Target: phosphohistidine phosphatase from Thalassobaculum, possibly one domain of it: MITLHLMRHAKSDWDGGEADHDRPLAPRGERAAAAMAVYCRQQGIAPDFVLCSSARRTRDTLEILRAGLPEGVPVETTRDIYMASAAQLVARLKSIPVRARVALVIGHNPGMEDAVGLLTGAGVGVKFPTCALATLEAASGWAALAPKGADLRRFITPKDLV

Starting design, a nanobody numbered sequentially along the chain: QVQLVESGGGLVQAGGSLRLSCAASGSIFLIIGKGWYRQAPGKQRELVAVIRFLGSKYYADSVEGRSTISSDNAKNTVYLQLSSLKPEDTAVYYCNAEGVPLSPKIQLEDYWGQGTQVTVSS

A model of the two together, with the target as the first chain:
């Protein structure tokens, strides 16, 4: 059995003049990521592997979120999931190390929202806002991830935490 | 139970320098912003400088070019170096931190120190 946590990056800043890939978090996004870090700590969300998009906004989200995660968790930062479609994202998830049991993936919409829909068959039923977290469980390993092959166990947004 | 303790204030002659320090202690889980405000007698409290967890810095126009904010996240400490001090810099300087305590209700909070007096003689 594997556990997959999917998080959309926190809200980014629009007016810095940076290319999309390099846009920083907005202060509101920093606050949301901090709230989610506390949530992860309190709920015992303890990934043993992290896959993070190379974009600044996903890396910034992870840097704040680390306060709520286990120390020393392996992190792979990759452009492969930068603005990835659901199909591209799922294909990349199949390459998560076999020994990883609980993965956290920080990425982008619409790929994140669509991937939850693909893997669960039902999705979350609502918009997938920035810094939201979906938790999926599958009886398979990573390489055998398939459409409708996972169950949605949790969907939480920063708004739900207030 | 979060406490911010300022130090480094005092009396200094115009043109001089001071380094203010603020150490955070207590049950703070995560601090995402730290800064300095000041309040002169009869004036409103004003921002001096702020540093975000991710390193972004902002300075009020009145101290830009004469101040440097920095932090040591391992020590939960923020520093403000003031130079070329002027009599109008005379104020009580307050440390501020924006953070999230480890508590059943997840809520961002502002924490304030008691302040440290800076007096610049002409």
């Amino acid at each position: 059995m594997i556990t997959l946590h999917l998080m959309r990056h926190a809200k980014s800043d629009w007016d810095g003049g940076e290319a999309d890939h390099d846009r920083p978090l907005a202060p509101r996004g920093e606050r949301a990521a901090a709230a989610m870090a506390v949530y992860c700590r309190q709920q015992g969300i303890a990934p043993d592997f992290v896959l993070c998009s190379s974009a600044r906004r996903t890396r910034d989200t992870l840097e704040i979120l680390r306060a709520g995660l286990p120390e020393g968790v392996p992190v792979e930062t990759t452009r492969d999931i930068y603005m990835a479609s659901a199909a591209q994202l799922v294909a990349r998830l199949k390459s998560i190390p076999v020994r990883a049991r609980v993965a956290l993936v920080i990425g982008h919409n619409p790929g994140m929202e669509d991937a939850v829909g693909l893997l669960t068959g039902a999705g979350v039923g609502v918009k997938f806002p920035t810094c939201a977290l979906a938790t999926l469980e599958a009886a398979s390993g990573w390489a055998a991830l398939a459409p409708k092959g996972a169950d949605l166990r949790r969907f939480i947004t920063p708004k739900d935490l207030v | 139970q979060v406490q911010l303790v300022e130090s480094g204030g005092g009396l200094v002659q115009a043109g001089g320098s001071l380094r203010l320090s603020c150490a955070a202690s207590g049950s703070i889980f995560l601090i995402i912003g730290k800064g300095w405000y000041r309040q002169a007698p009869g004036k409103q409290r004003e921002l001096v400088a702020v540093i975000r967890f991710l390193g972004s810095k902002y300075y009020a126009d009145s101290v830009e070019g004469r101040s440097t904010i920095s932090s040591d996240n391992a020590k939960n400490t923020v520093y403000l170096q003031l130079s070329s001090l002027k009599p109008e810099d005379t104020a009580v300087y307050y440390c501020n931190a924006e953070g999230v305590p480890l508590s059943p209700k997840i809520q961002l909070e502002d924490y304030w120190g008691q302040g440290t007096q800076v007096t610049v003689s002409s």

The structures and effects described here were computed from a structural model, not measured; they are likely, but remain unverified.

## Mutant 1: Phe29→Trp

This swap replaced one aromatic residue with a larger one in the binder's first loop, CDR1. It brought a large predicted loss, and the starting sequence remained the working design. Phe29 had lain against the target's Ala37, Val38, Arg41 and Ala67, whereas Trp29 could not be placed reliably. The extra bulk of tryptophan was probably too much for this small, mostly greasy site.

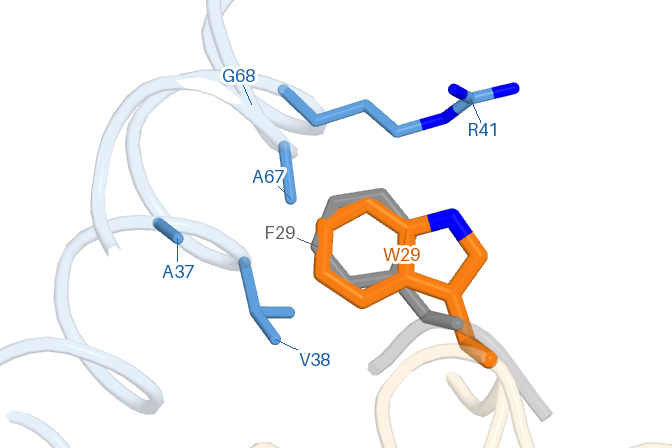
The Phe29→Trp swap, with the old side chain in gray, the new one in orange and the target's Ala37, Val38, Arg41, Ala67 and Gly68 in blue. These views use one predicted model apiece and draw its polar contacts as dashes; the text goes by what most predictions agree on, which may be fewer bonds.

## Mutant 2: Leu54→Asn and Val100→Phe

One swap put a polar residue in CDR2; the other put a larger, aromatic one in CDR3. No net change was predicted, so the working design stayed as it was. Leu54 had covered the target's Glu30, Asp60, Glu63 and Ile64, while Asn54 kept only faint contact with Glu30 and the target's Arg56. Phe100 held Val100's contacts with the target's Ala34 and Val38 and added Ala35. The gain in greasy contact at 100 may have offset the loss at 54, though neither swap was tested alone.

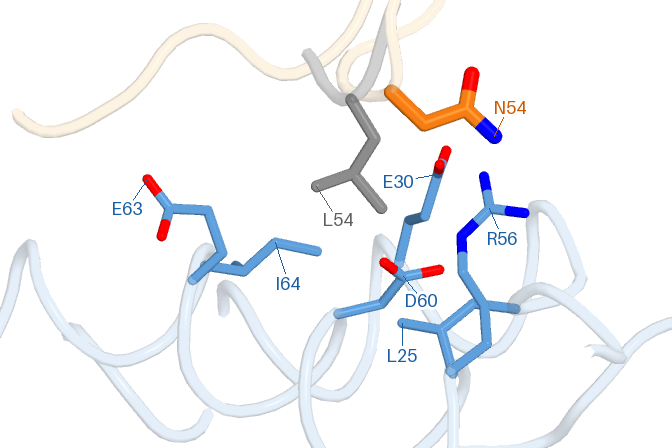
The Leu54→Asn swap beside the target's Leu25, Glu30, Arg56, Asp60, Glu63 and Ile64.

## Mutant 3: Leu54→Lys and Ser103→Thr

Here CDR2 received a positive charge and CDR3 a slightly larger polar residue. The pair gave a predicted loss and was not carried forward. Neither new residue settled into a reliable position, which put in doubt both Leu54's broad greasy contact and the hydrogen bond from the backbone of Ser103 to the target's Gln42. Lysine could in principle attract the acidic residues near position 54, but that apparently did not make up for what was lost. The two effects cannot be separated.

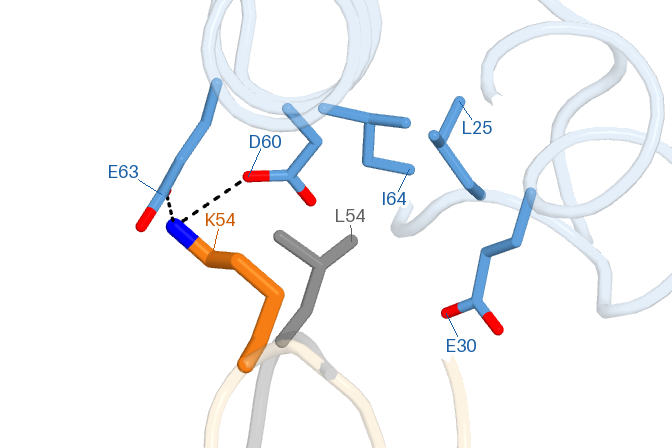
The Leu54→Lys swap beside the target's Leu25, Glu30, Asp60, Glu63 and Ile64.

## Mutant 4: Leu108→Phe

This single swap put an aromatic ring near the end of CDR3. A predicted gain followed, and Phe108 entered the working design. Leu108 had touched only the target's Arg31; Phe108 kept that contact and reached Ala34 as well. Val100 lost its contact with Ala34 and Ile106 its contact with the target's Tyr39, so the benefit was not simply a longer list of neighbors. The larger, flat ring probably covered Arg31 better than leucine did.

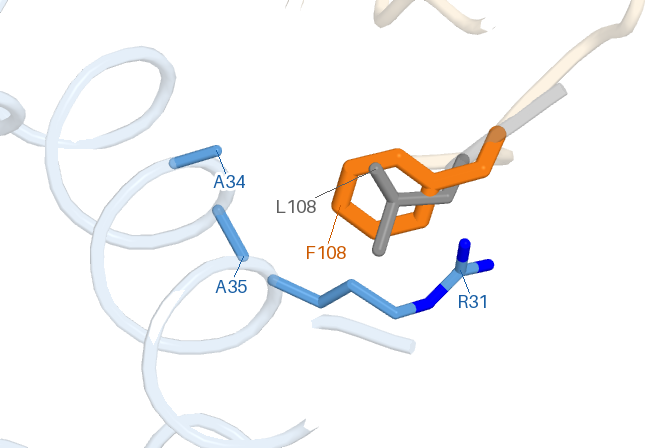
The Leu108→Phe swap beside the target's Arg31, Ala34 and Ala35.

## Mutant 5: Ser56→Arg

In CDR2, a small polar residue gave way to a long, positively charged one. The prediction showed no real change, and Ser56 stayed in the working design. Ser56 had made no lasting contact with the target. Arg56 formed a salt bridge with the target's Asp13, and its side chain hydrogen-bonded to the backbone of Leu25. Opposite charges explain the new pairing, but the contacts do not show why it brought no benefit.

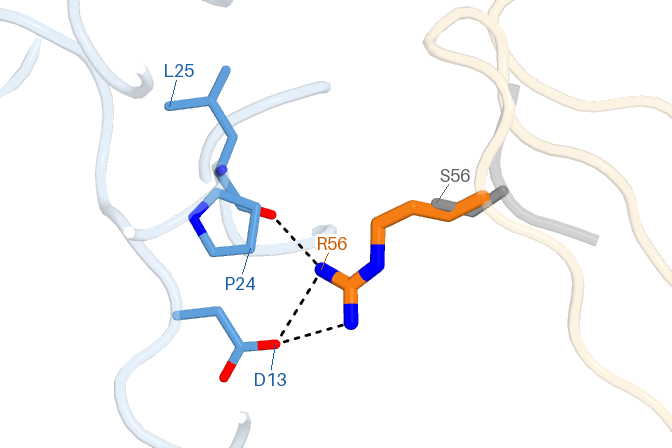
The Ser56→Arg swap beside the target's Asp13, Pro24 and Leu25.

## Mutant 6: Phe29→Trp and Phe108→Gly

Tryptophan returned at position 29, this time with the ring at 108 removed altogether. A loss was predicted, leaving the working design untouched. Neither Trp29 nor Gly108 kept a lasting contact with the target, so the ground covered by both phenylalanines was given up. New contacts from Ile106 to the target's Tyr39 and Leu161, and from Gln107 to Val162, evidently did not compensate. Glycine has no side chain with which to cover Arg31, a likely part of the cost.

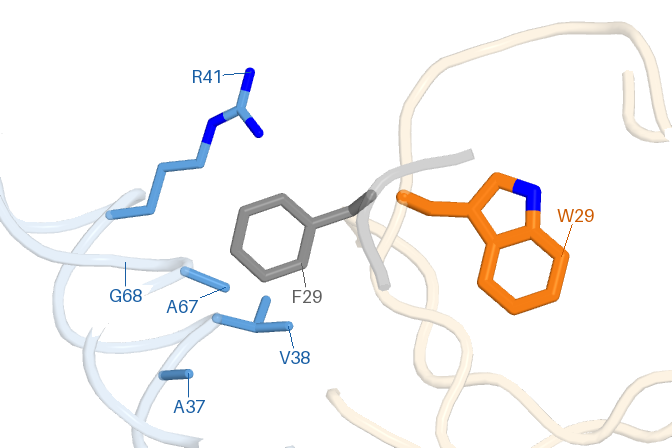
The Phe29→Trp swap beside the target's Ala37, Val38, Arg41, Ala67 and Gly68.

## Mutant 7: Ile32→Thr, Leu54→Ile, Leu102→Trp and Pro104→Met

Four swaps came together, one in CDR1, one in CDR2 and two in CDR3. The result was a large predicted loss, and none was kept. In the working design, Ile32 touched the target's Arg31, Leu54 spanned Leu25 to Ile64, Leu102 lay on Arg41, and Pro104 made slight contact with Gln42. None of the four replacements could be placed reliably. With so much altered at once, the loss cannot be assigned to any one of them.

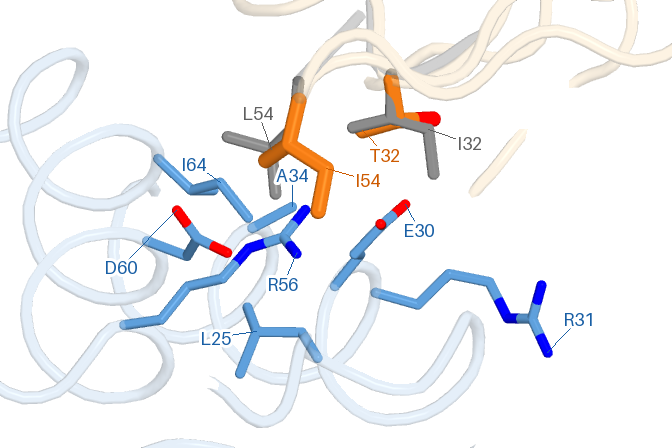
The Ile32→Thr and Leu54→Ile swaps beside the target's Leu25, Glu30, Arg31, Ala34, Arg56, Asp60 and Ile64.

## Mutant 8: Ile32→Asp and Arg52→Ile

This mutant placed a negative charge in CDR1 and removed a positive one from CDR2. Another large predicted loss resulted, and the working design stood. Arg52 had formed a salt bridge with the target's Glu30, which an uncharged isoleucine cannot do. Ile32 had rested on Arg31, but neither replacement took up a dependable position. Losing the charge pair with Glu30 probably contributed, although the swap at 32 may have mattered as much.

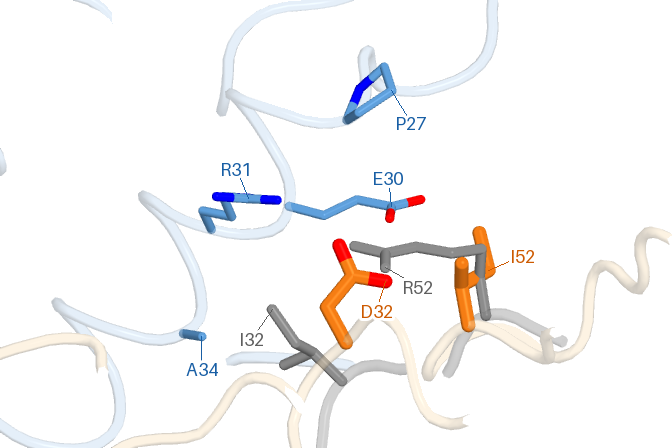
The Ile32→Asp and Arg52→Ile swaps beside the target's Pro27, Glu30, Arg31 and Ala34.

## Mutant 9: Ile32→Leu, Ser56→Arg, Ser103→Gly and Gln107→Arg

These four swaps covered all three binding loops. Together they produced a predicted gain and were all carried into the working design. Leu32 kept Ile32's contact with the target's Arg31 and added Ala34. Arg56 again paired with Asp13, and Gly103 preserved the backbone hydrogen bond to Gln42. Arg107, like Gln107, made no lasting contact. Some contacts elsewhere disappeared, including Phe108 with Ala34. The better greasy cover from Leu32 may have helped, but no single swap can be credited.

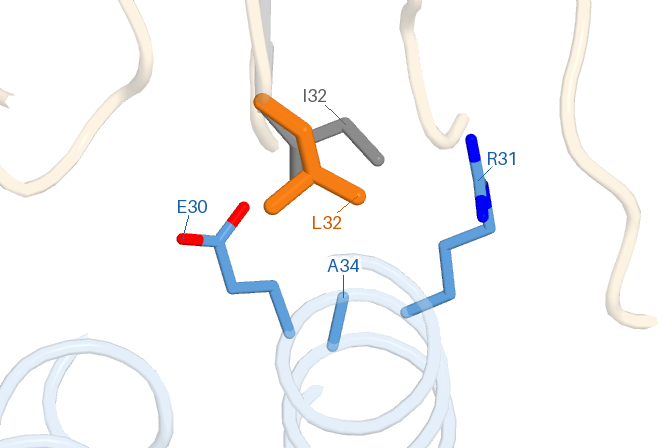
The Ile32→Leu swap beside the target's Glu30, Arg31 and Ala34.

## Mutant 10: Phe29→Leu and Val100→Ile

Both swaps kept a greasy side chain, one in CDR1 and one in CDR3. Even so, a large loss was predicted, and the pair was dropped. Leu29 held on to the target's Val38 and Arg41 but gave up Ala37, Ala67 and Gly68. Ile100 touched Ala34 and Val38 more firmly than Val100 had, while Leu102 lost its contact with Val38. Leucine, smaller than phenylalanine and without its ring, probably left the site at 29 underfilled.

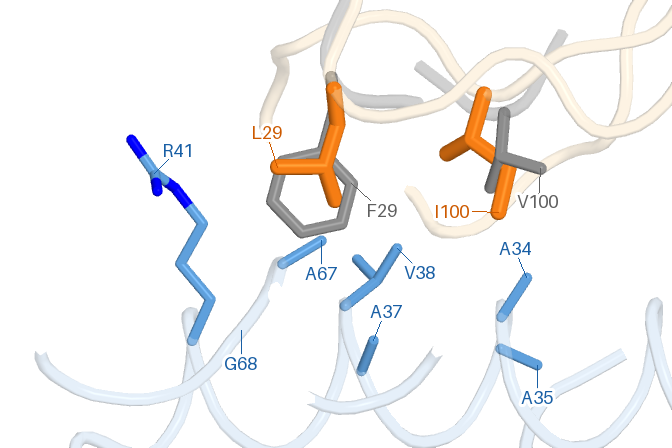
The Phe29→Leu and Val100→Ile swaps beside the target's Ala34, Ala35, Ala37, Val38, Arg41, Ala67 and Gly68.

## Mutant 11: Arg56→Lys and Tyr58→Lys

Two lysines were introduced into CDR2, one replacing another positive residue and one an aromatic. The mutant earned a predicted gain and became the working design. Curiously, direct contact shrank: Lys56 retained only a light touch on the target's Asp13, where Arg56 had formed a salt bridge, and Lys58 lost Tyr58's slight contact with Pro27. Leu30 regained Ala67. Positive charge near the acidic Asp13 may still be favorable, but the contacts do not account for the improvement.

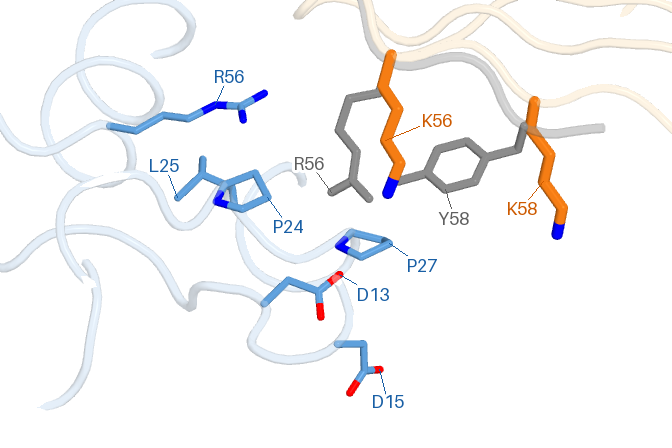
The Arg56→Lys and Tyr58→Lys swaps beside the target's Asp13, Asp15, Pro24, Leu25, Pro27 and Arg56.

## Mutant 12: Gly103→Leu and Lys105→Val

Two greasy residues went into CDR3. No meaningful change was predicted, and the working design was retained. Leu103 kept the backbone hydrogen bond to the target's Gln42, while position 105 had no lasting contact before or after. Val100 regained Val38 and Phe108 regained Ala34, without visible benefit. Because the bond at 103 comes from the backbone, it probably depends little on the side chain.

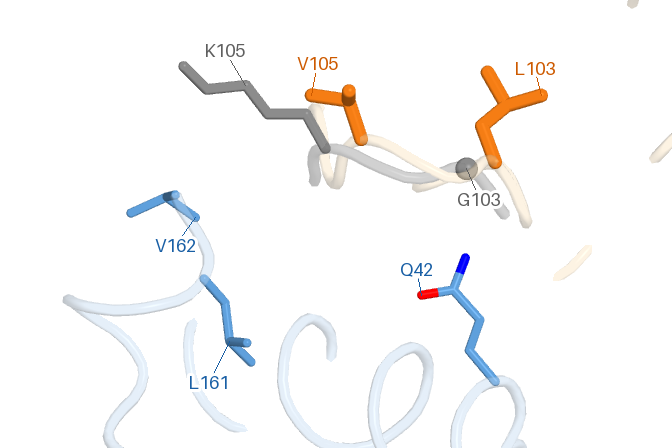
The Gly103→Leu and Lys105→Val swaps beside the target's Gln42, Leu161 and Val162.

## Mutant 13: Leu30→Ser and Leu54→Ile

CDR1 lost a greasy residue to a small polar one, and CDR2 exchanged leucine for its isomer. This led to a large predicted loss; neither swap was kept. Ser30 made none of Leu30's contacts with the target's Ala34 and Ala67. Ile54 still reached Glu30 and Asp60 but lost Glu63 and Ile64. New hydrogen bonds, including one from the backbone of Ile54 to the target's Arg56, did not rescue the mutant. Reduced greasy contact is the likeliest cause, with the two shares unknown.

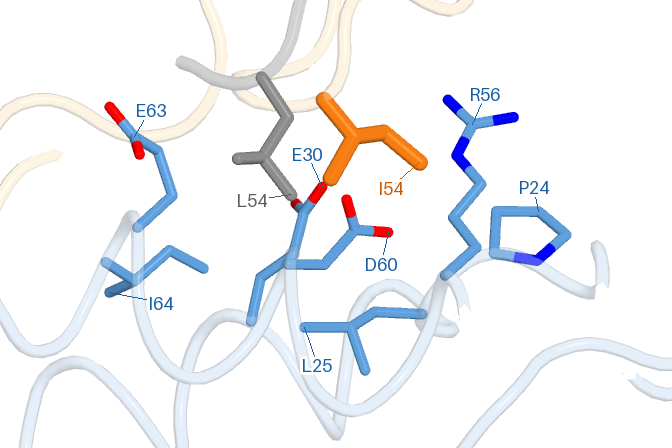
The Leu54→Ile swap beside the target's Pro24, Leu25, Glu30, Arg56, Asp60, Glu63 and Ile64.

## Mutant 14: Leu54→Tyr

Position 54 was now changed on its own, to a larger aromatic residue with a polar hydroxyl. A large predicted loss left Leu54 in the working design. Leucine's contacts with the target's Glu30, Asp60, Glu63 and Ile64 had no dependable replacement, since Tyr54 could not be placed with confidence. Tyrosine is probably too big for the space leucine fills.

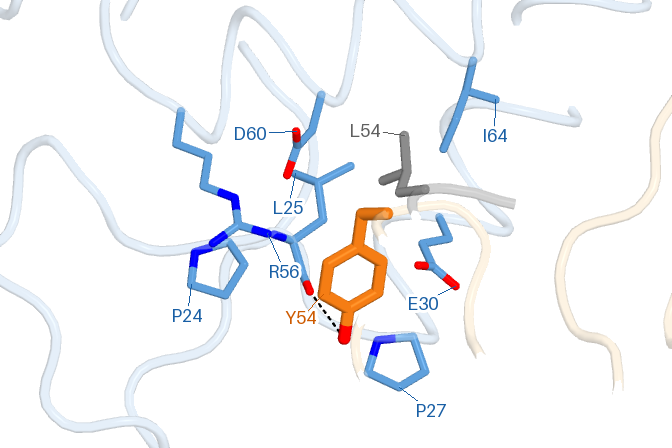
The Leu54→Tyr swap beside the target's Pro24, Leu25, Pro27, Glu30, Arg56, Asp60 and Ile64.

## Mutant 15: Gly99→Val

This swap added a small greasy side chain to CDR3. It gave a predicted gain, and Val99 joined the working design. Neither Gly99 nor Val99 made lasting contact with the target, so any benefit must be indirect. The backbone of Pro104 gained a hydrogen bond to Gln42, while Leu30 lost Ala34 and Ala67, and Leu102 lost Val38. Valine's added bulk may steady the loop, but the contacts cannot confirm that.

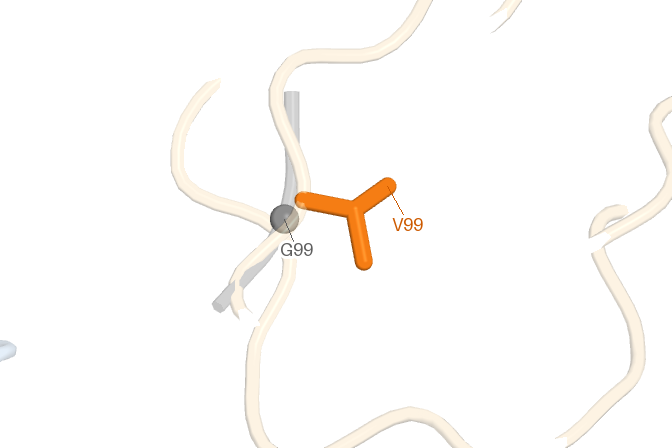
The Gly99→Val swap, with no target residue close enough to be drawn.

## Mutant 16: Leu32→Ile, Lys58→Tyr, Gly103→Ser and Phe108→Leu

All four swaps restored residues found in the starting design. Together they caused a large predicted loss, and the working design kept its own residues. Ile32 moved off the target's Arg31 and Ala34 and onto Glu30 and Ile64. Leu108 still touched Arg31, Ser103 kept its backbone hydrogen bond to Gln42, and Tyr58 made only slight contact with Pro27. Poorer cover of Arg31 is a plausible cause, though the swaps cannot be separated.

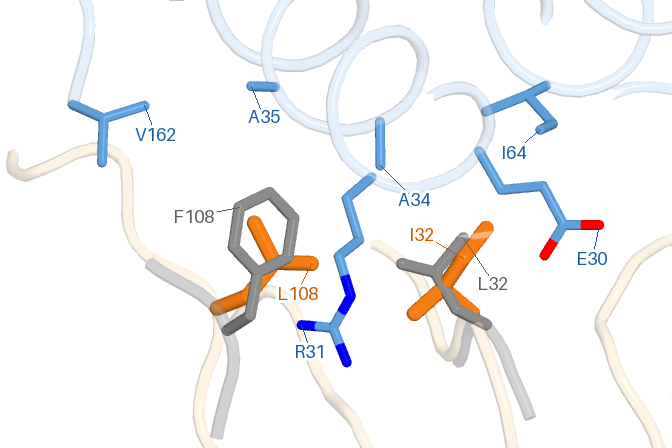
The Leu32→Ile and Phe108→Leu swaps beside the target's Glu30, Arg31, Ala34, Ala35, Ile64 and Val162.

## Mutant 17: Leu32→Phe and Gly103→Arg

An aromatic ring entered CDR1 and a positive charge entered CDR3. The pair incurred a large predicted loss and was rejected. Phe32 kept the target's Arg31 and Ala34 and added Glu30, Arg103 maintained the backbone hydrogen bond to Gln42, and Phe108 regained Ala34. On contacts alone this mutant looked no poorer, so they do not explain the result.

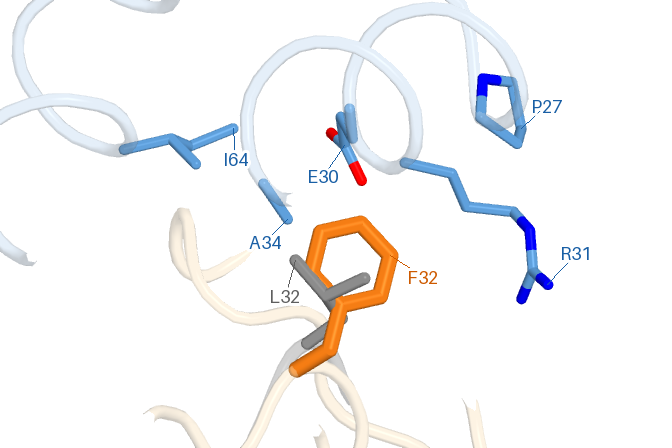
The Leu32→Phe swap beside the target's Pro27, Glu30, Arg31, Ala34 and Ile64.

## The final design

The best design overall was the Val99 mutant, with a large predicted gain over the start. It differed by Leu32, Lys56, Lys58, Val99, Gly103, Arg107 and Phe108.

Final design: QVQLVESGGGLVQAGGSLRLSCAASGSIFLILGKGWYRQAPGKQRELVAVIRFLGKKKYADSVEGRSTISSDNAKNTVYLQLSSLKPEDTAVYYCNAEVVPLGPKIRFEDYWGQGTQVTVSS

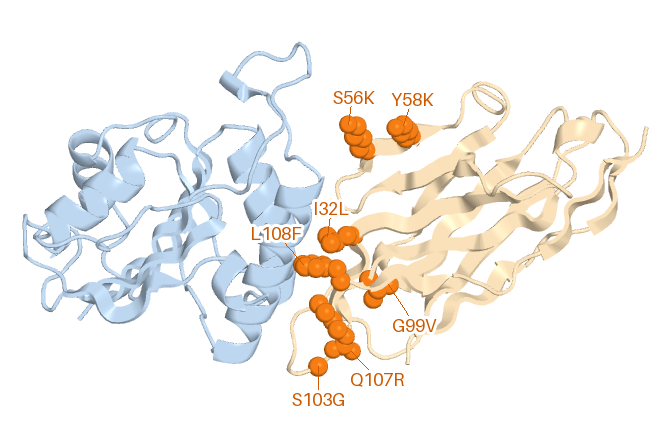
The whole final complex, with the target in pale blue, the binder in pale orange and the side chains that differ from the start as orange spheres.

## What this target wants from a binder

The predictions favor a greasy surface flanked by well-placed charges. Position 29 wants phenylalanine: tryptophan failed alone, and leucine failed in company. Position 54 wants leucine. Tyrosine failed alone and isoleucine and lysine failed in combinations, although asparagine was tolerated alongside Phe100. Position 32 favors leucine, against the target's Arg31 and Ala34; threonine, aspartate, isoleucine and phenylalanine all appeared in losing mutants, but never alone. At 108, phenylalanine beat leucine in a direct comparison.

Charge should complement the target. Arg52 pairs with Glu30, and its only replacement came with a large loss, shared with another swap. Glu98 pairs with Arg31 but was never varied. Lysines at 56 and 58 suit the design for reasons the contacts leave unclear.

In CDR3, valine at 99 helped without touching the target, and position 103 mainly offers its backbone to Gln42. The main things to avoid are oversized side chains at 29 and 54, and the loss of greasy cover around Arg31. More contacts did not reliably mean a better prediction.